User: The target is the Tetracyclin repressor-like C-terminal domain-containing protein from Pusillimonas sp. ANT_WB101.

Target sequence: MSPARSCGCTTGSIATDLHAWAEQFFEEMTSEPGKAMVRDVIASTAGVGAPVPCSAFTREQIQTMLARAASRGEAAPDMDTVMDRFVAPVMYRNLFQSEPMSAERARALIQSCLDNSD

Starting nanobody, numbered sequentially: EVQLVESGGGLVQPGGSLRLSCTTSTSLSSIAIMGWYRQAPGKQRELVASIDLDGTTEYADSMKGRFTISRDNARNTVFLEMNNLTTEDTAVYYCNAFVSSRTGWLFLYWGQGTQVTVSS

Here is the predicted structure of the unmutated complex.
């Protein structure tokens, strides 16, 4: 299958691929369009405990990088690790109105995914 | 499906304290991040505090020093300890959670809320 939706994630290692991807993801989630998208998801589920898918596109981006790492024989974090330790906290904590997550903290989160995959 | 049940709300005088609980139907180790929101009459829901999988906490600026979020993995419960309450803290408090699926989807679950009323 062609990874036609792959962007500039061709650095040759899972560590550099994930860091490059994470920087772009963080920038998008801290932008006004990104914050508005997350607010809309929150508002649409108010008052009822029901699942709401947040992003299939994010999953596909991560899956592409993990597949490339596997084809290179590299150890890599699994999808759950990246989603739980990086994606979820980045999306969730950008909802605070006066103190969003710092870029430094976001880099630490993605690095922890790499550290725990060993 | 994950269920979240809040408890611990009630009537309290200004300056008082309350401890809210949010009990989950699944292990907290399988929940990526949980938090507390509140909604006062006529206002939008606002984020109060969060706690992620590694135990890192965050708070809205107005709650820092007064509110504490914590968790007890053995009881599948996240707490919000609220101190020095004022009438401005009167709201319905909701817990919620982001939970990832095994296929990488992220899901948002909400509890039904618990009322906190600060009144003399």

Reply: All structures and binding changes here are computed predictions, not laboratory measurements.

User: The first step is M34F/F107W. The nanobody's Met34 grazes target Tyr92, and its Phe107 rests on target Pro51. Which way does predicted affinity move?

Reply: Downward, so the starting design remains the reference. No reliable pose emerges. Both mutations add bulk, but either could be responsible.

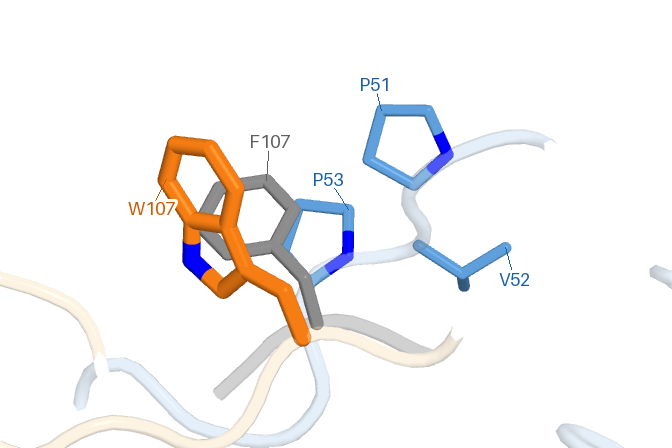
F107W on the earlier pose near Pro51, with the old side chain gray, the new one orange and target residues blue. Here and below, any dashes link polar atoms that lie close in one sampled model; only those that persist from model to model count as bonds in the text.

User: In Y59F/L108Q, Tyr59 brushes target Phe96 and Leu108 lies against target Ile42. How would you classify predicted binding?

Reply: Greatly decreased, with no dependable pose. Polar glutamine may suit that hydrophobic spot poorly, though its effect isn't isolated.

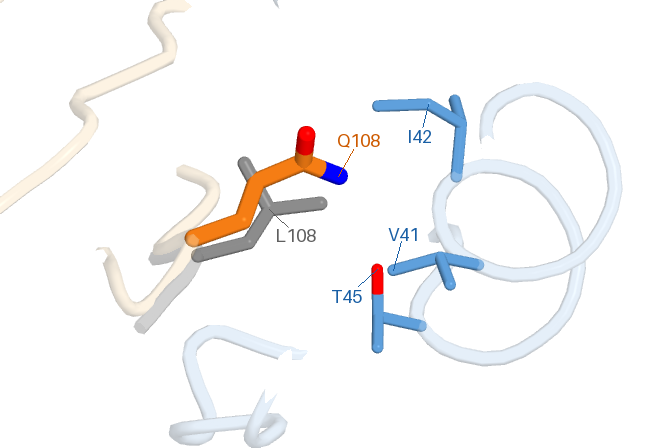
L108Q on the earlier pose, near target Val41, Ile42 and Thr45.

User: Ile33 contacts target Ala88, Pro89 and Tyr92, while Phe107 meets target Pro51. Does I33L/F107V compromise predicted recognition?

Reply: Yes, severely, and the pose is uncertain. Both positions stay hydrophobic, so shape probably matters at one or both.

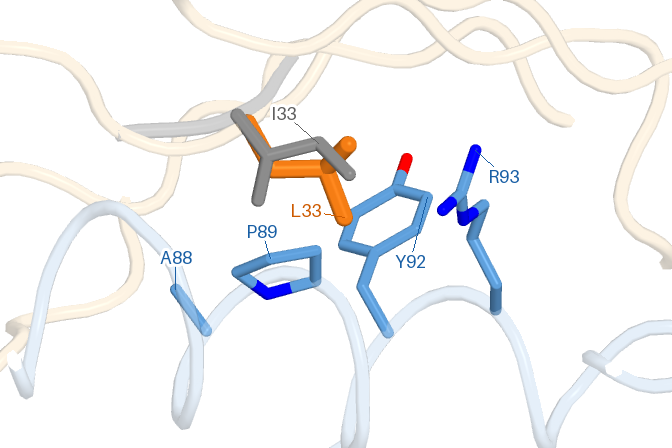
I33L on the earlier pose, near target Ala88, Pro89 and Tyr92.

User: M34V/E58W changes Met34, at the edge of target Tyr92, and Glu58, which touches target Phe96 and salt-bridges target Arg93. What sign is the predicted effect?

Reply: Strongly negative, without a trustworthy pose. Tryptophan cannot keep the salt bridge, a plausible cost, although Val34 may contribute.

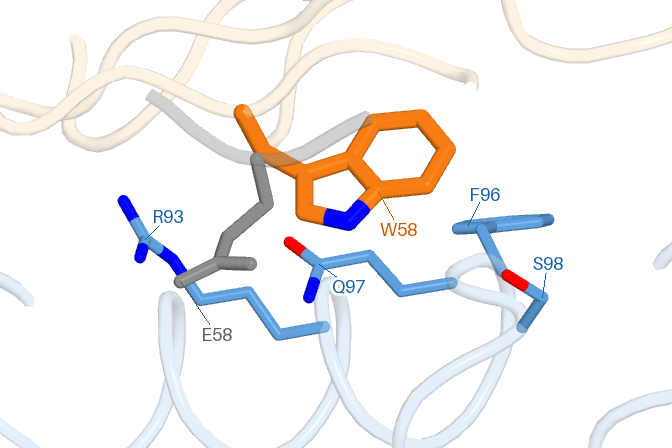
E58W beside target Arg93 and Phe96.

User: Does I33K/D54V enhance predicted binding? Ile33 sits on target Ala88, Pro89 and Tyr92, and Asp54 skims target Leu109.

Reply: No, it is sharply diminished, and placement is unreliable. Burying lysine's charge on a nonpolar patch could be costly, but Val54 isn't tested separately.

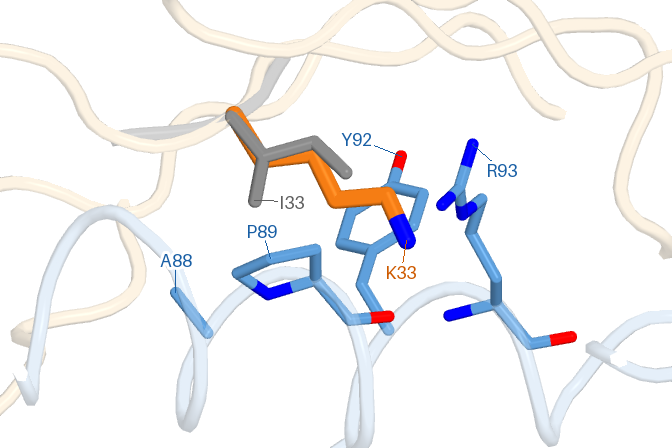
I33K on the earlier pose, near target Ala88, Pro89 and Tyr92.

User: Ser100 in CDR3 hydrogen-bonds to target Asp84. S100K: keep or toss?

Reply: Toss; predicted binding is far worse, with no convincing pose. Lysine could in principle pair with aspartate, but may be too long here.

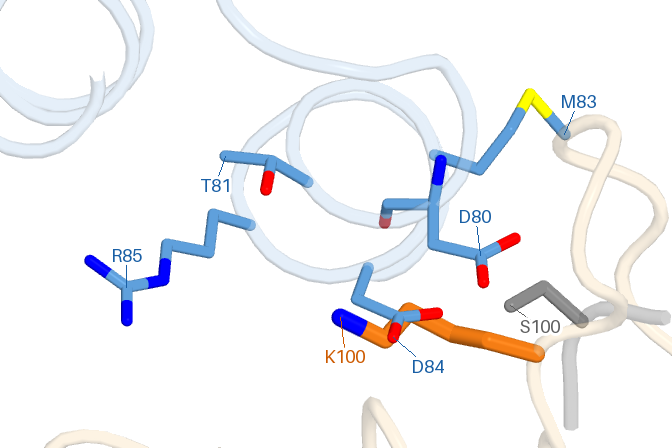
S100K on the earlier pose, near target Asp80 and Asp84.

User: Leu106 leans on target Ala88. Where does L106V take predicted affinity?

Reply: Steeply downward, leaving the pose unresolved. Valine is shorter and branches nearer the backbone, so it may not reach the surface leucine covers.

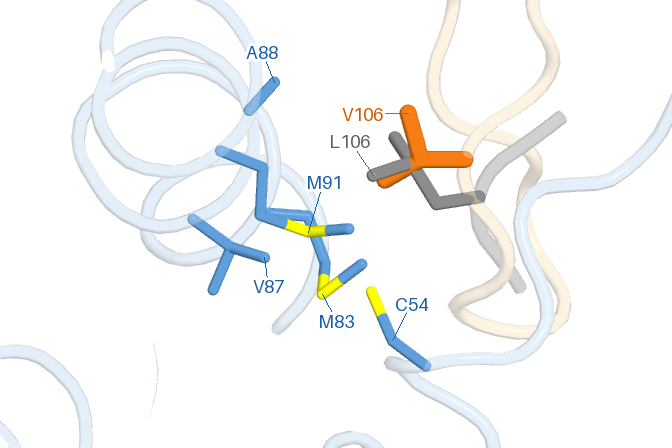
L106V near target Met83, Ala88 and Met91.

User: S100R also replaces the serine bonded to target Asp84. Is predicted binding increased, decreased or unchanged?

Reply: Heavily decreased, again without a settled pose. Two long, positive residues now fare badly here, suggesting that complementary charge cannot make up for poor fit.

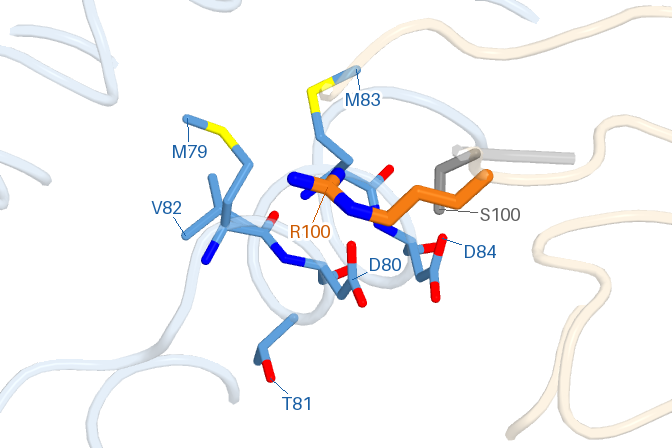
S100R on the earlier pose, near target Asp80 and Asp84.

User: Ile33 covers target Ala88, Pro89 and Tyr92, and Trp105 covers target Pro53, Ala56 and Arg59. Does I33V/W105Y hurt predicted recognition?

Reply: No, recognition improves, and this becomes the reference. Val33 keeps the same partners, Tyr105 lies against target Ser55 and Ala56, and Leu106 gains target Met83. Smaller side chains may let the loops settle better, though neither mutation earns the credit alone.

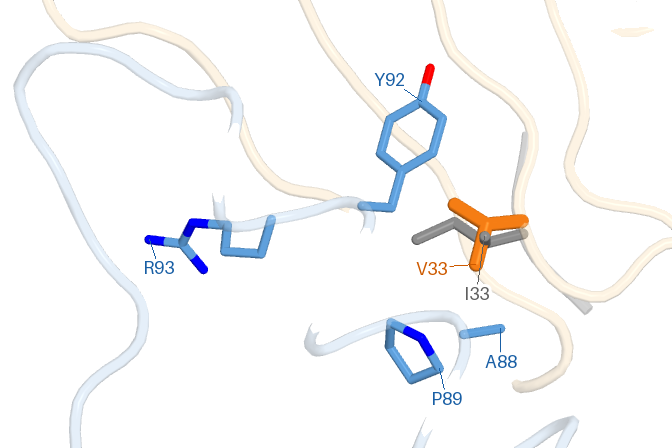
I33V beside target Ala88, Pro89 and Tyr92.

User: Phe98 nestles among target Val52, Ala88, Met91 and Tyr92. Is the predicted effect of F98L positive, negative or null?

Reply: About null, so Phe98 stays. Leucine keeps Ala88 and Tyr92 but loses the other partners, while target Ser55 trades the nanobody's Tyr105 for Leu106. An aromatic ring seems optional here.

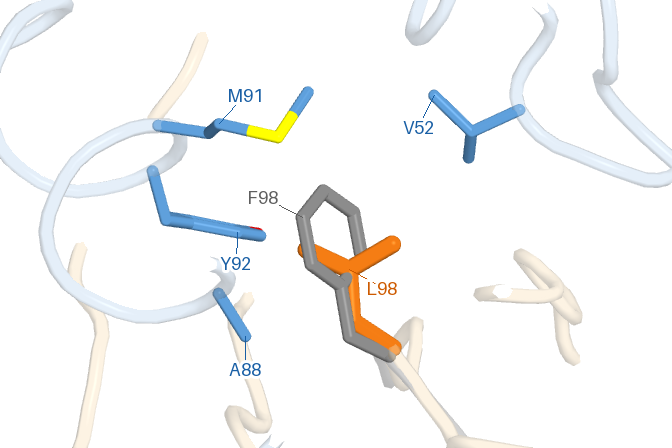
F98L among target Val52, Ala88, Met91 and Tyr92.

User: S100N changes the serine that hydrogen-bonds to target Asp84. Is predicted binding enhanced?

Reply: Yes, and it joins the reference. Asn100 bonds to both target Asp80 and Asp84, although Thr103 loses its backbone bond to target Arg59 and Tyr105 leaves target Ser55. A compact, neutral amide apparently suits this acidic patch.

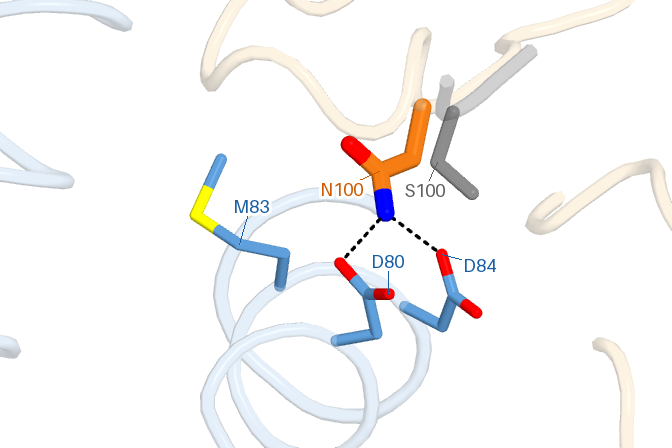
S100N beside target Asp80 and Asp84.

User: Arg102 salt-bridges target Asp80, and Thr103 hardly reaches target Arg59. R102F/T103E: keep or toss?

Reply: Keep; predicted binding improves, giving a new reference. Phe102 only grazes Asp80, so the salt bridge appears dispensable. Glu103 makes a backbone hydrogen bond to Arg59, and the nanobody's Asp61 bonds to target Ser98. The loop may sit better, but the contacts don't single out either mutation.

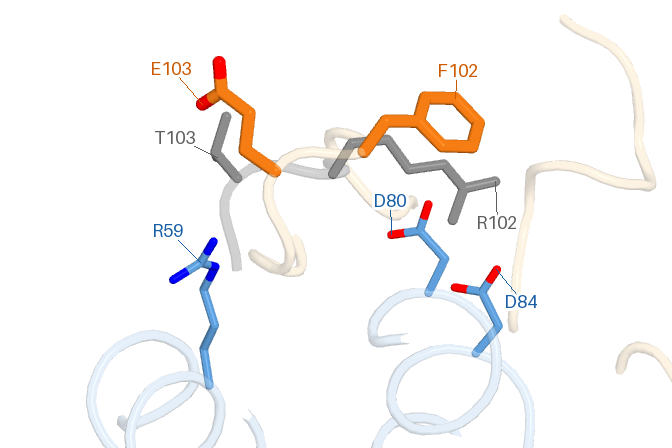
R102F/T103E near target Arg59, Asp80 and Asp84.

User: Leu53 touches target Asp84, and Tyr105 now rests on target Ala56 and Arg59. How does predicted affinity move with L53F/Y105M?

Reply: Downward. Phe53 adds target Arg85, but Met105 trades its partners for target Pro51. Glu103 loses its bond to Arg59, and Phe98 loses a contact with target Ile42. An aromatic at 105 may help seat CDR3, though Phe53 could share the blame.

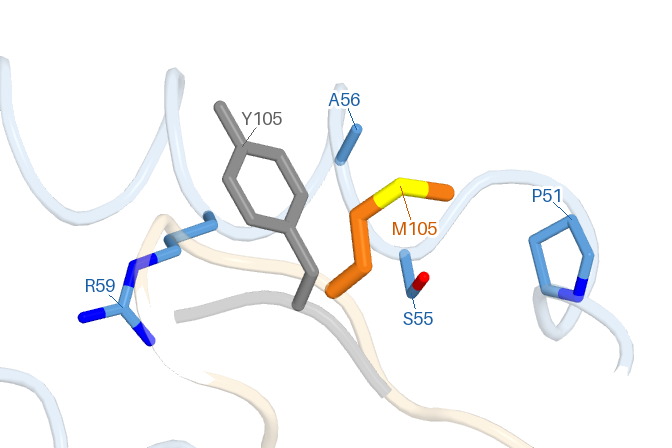
Y105M near target Pro51, Ala56 and Arg59.

User: Asn100 bonds to target Asp80 and Asp84, while Gly104 lightly touches target Arg59, Met79, Asp80 and Met83. How does N100E/G104W classify?

Reply: Predicted binding is greatly decreased. Trp104 contacts Arg59 and Met79 and bonds to Asp80, but Tyr105 loses target Ala56. Glu100 brings negative charge close to both aspartates, so repulsion is a likely cause, perhaps compounded by tryptophan's bulk.

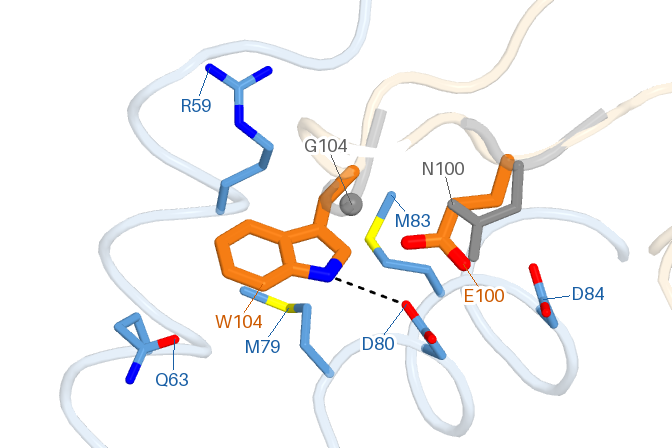
N100E/G104W near target Arg59, Met79, Asp80 and Asp84.

User: In CDR2, Ser50 meets target Tyr92 and Phe96, and Asp52 salt-bridges target Arg93. Does S50Q/D52Y compromise predicted recognition?

Reply: Yes, badly, and no credible pose remains. Crowding at 50, loss of the charge pair at 52, or both could explain it.

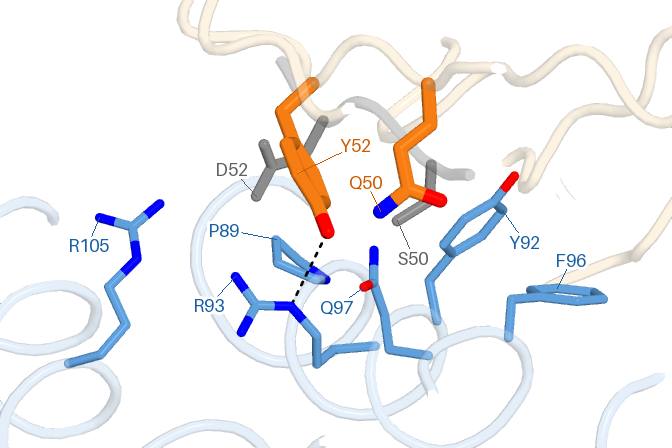
S50Q/D52Y near target Tyr92, Arg93 and Phe96.

User: In CDR1, Ala32 abuts target Asp84 and Gly35 just reaches target Tyr92. What is the predicted effect of A32N/G35L?

Reply: Very negative, with the pose in doubt. Both mutations enlarge tiny residues, possibly where there is little room.

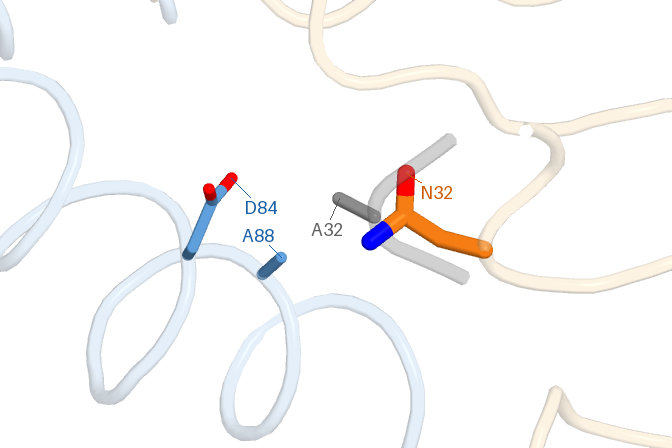
A32N near target Asp84 and Ala88.

User: Val99 has no lasting target contact. Leu108 touches target Val41 and Ile42 and shares a backbone hydrogen bond with target Ala50. Does V99A/L108F enhance predicted binding?

Reply: Yes, and it becomes the reference. Phe108 keeps those contacts and adds target Val38, Val52, Tyr92 and Leu95. The nanobody's Tyr37 gains a hydrogen bond to Tyr92, while Val33 loses target Pro89. The ring probably fills a hydrophobic pocket better, though Ala99, still making no steady contact, could help indirectly.

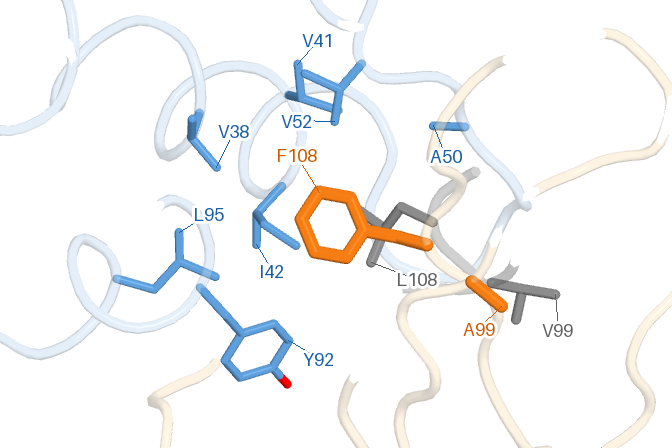
V99A/L108F with target Val38, Val41, Ile42, Val52, Tyr92 and Leu95.

User: Ala32 touches target Asp84. Leu106 lies against target Ser55, Met83 and Ala88, and its backbone bonds to target Val52 and Ser55. A32G/L106K: keep or toss?

Reply: Toss; predicted binding worsens greatly, with no reliable pose. Lysine puts charge on a largely nonpolar surface, and glycine may loosen CDR1. Their effects aren't separated.

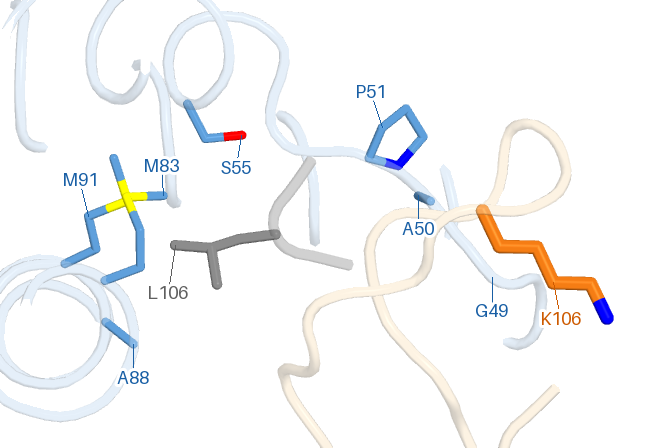
L106K on the earlier pose, near target Ser55, Met83 and Ala88.

User: Which design is best overall?

Reply: The one carrying I33V/V99A/S100N/R102F/T103E/W105Y/L108F. Its predicted binding is far better than the starting design's, and its interface is modelled with confidence.

Final sequence: EVQLVESGGGLVQPGGSLRLSCTTSTSLSSIAVMGWYRQAPGKQRELVASIDLDGTTEYADSMKGRFTISRDNARNTVFLEMNNLTTEDTAVYYCNAFANSFEGYLFFYWGQGTQVTVSS

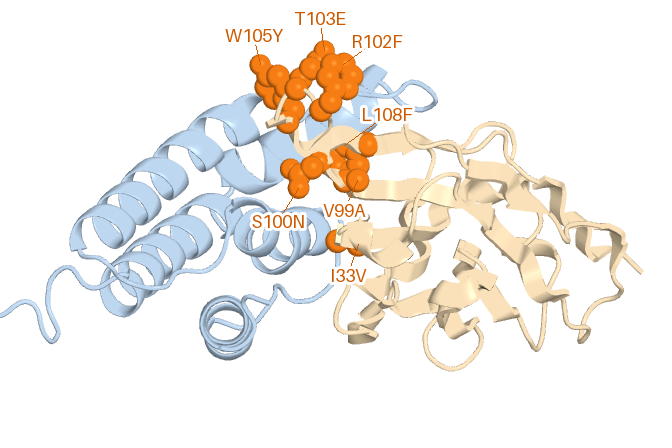
The final complex, with the target pale blue, the nanobody pale orange and changed side chains as orange spheres.

User: What does this target want from a binder?

Reply: The predictions favor hydrophobic coverage around target Tyr92, supplied by the nanobody's Val33, Tyr37, Leu47, Phe98 and Phe108, with Tyr37 and Asn96 hydrogen-bonding to it. Position 98 also accepts leucine.

In CDR3, they favor aromatics at 105 and 107 beside target Pro51, leucine at 106 against target Met83 and Ala88, and phenylalanine at 108 in the pocket by target Ile42. The backbones of 106 and 108 bond to target Val52 and Ala50. Position 100 prefers a compact, neutral polar residue: Asn100 ends up bonded to target Arg59 and Asp84. Acidic CDR2 residues pair with target arginines, Asp52 and Asp54 with Arg105 and Glu58 with Arg93.

The predictions argue against long, charged residues at 100 and valine at 106. Less certainly, because those mutations come in pairs, they discourage polar or charged residues at 33, 106 and 108, added bulk at 35, 50 and 104, and removing the CDR2 acids.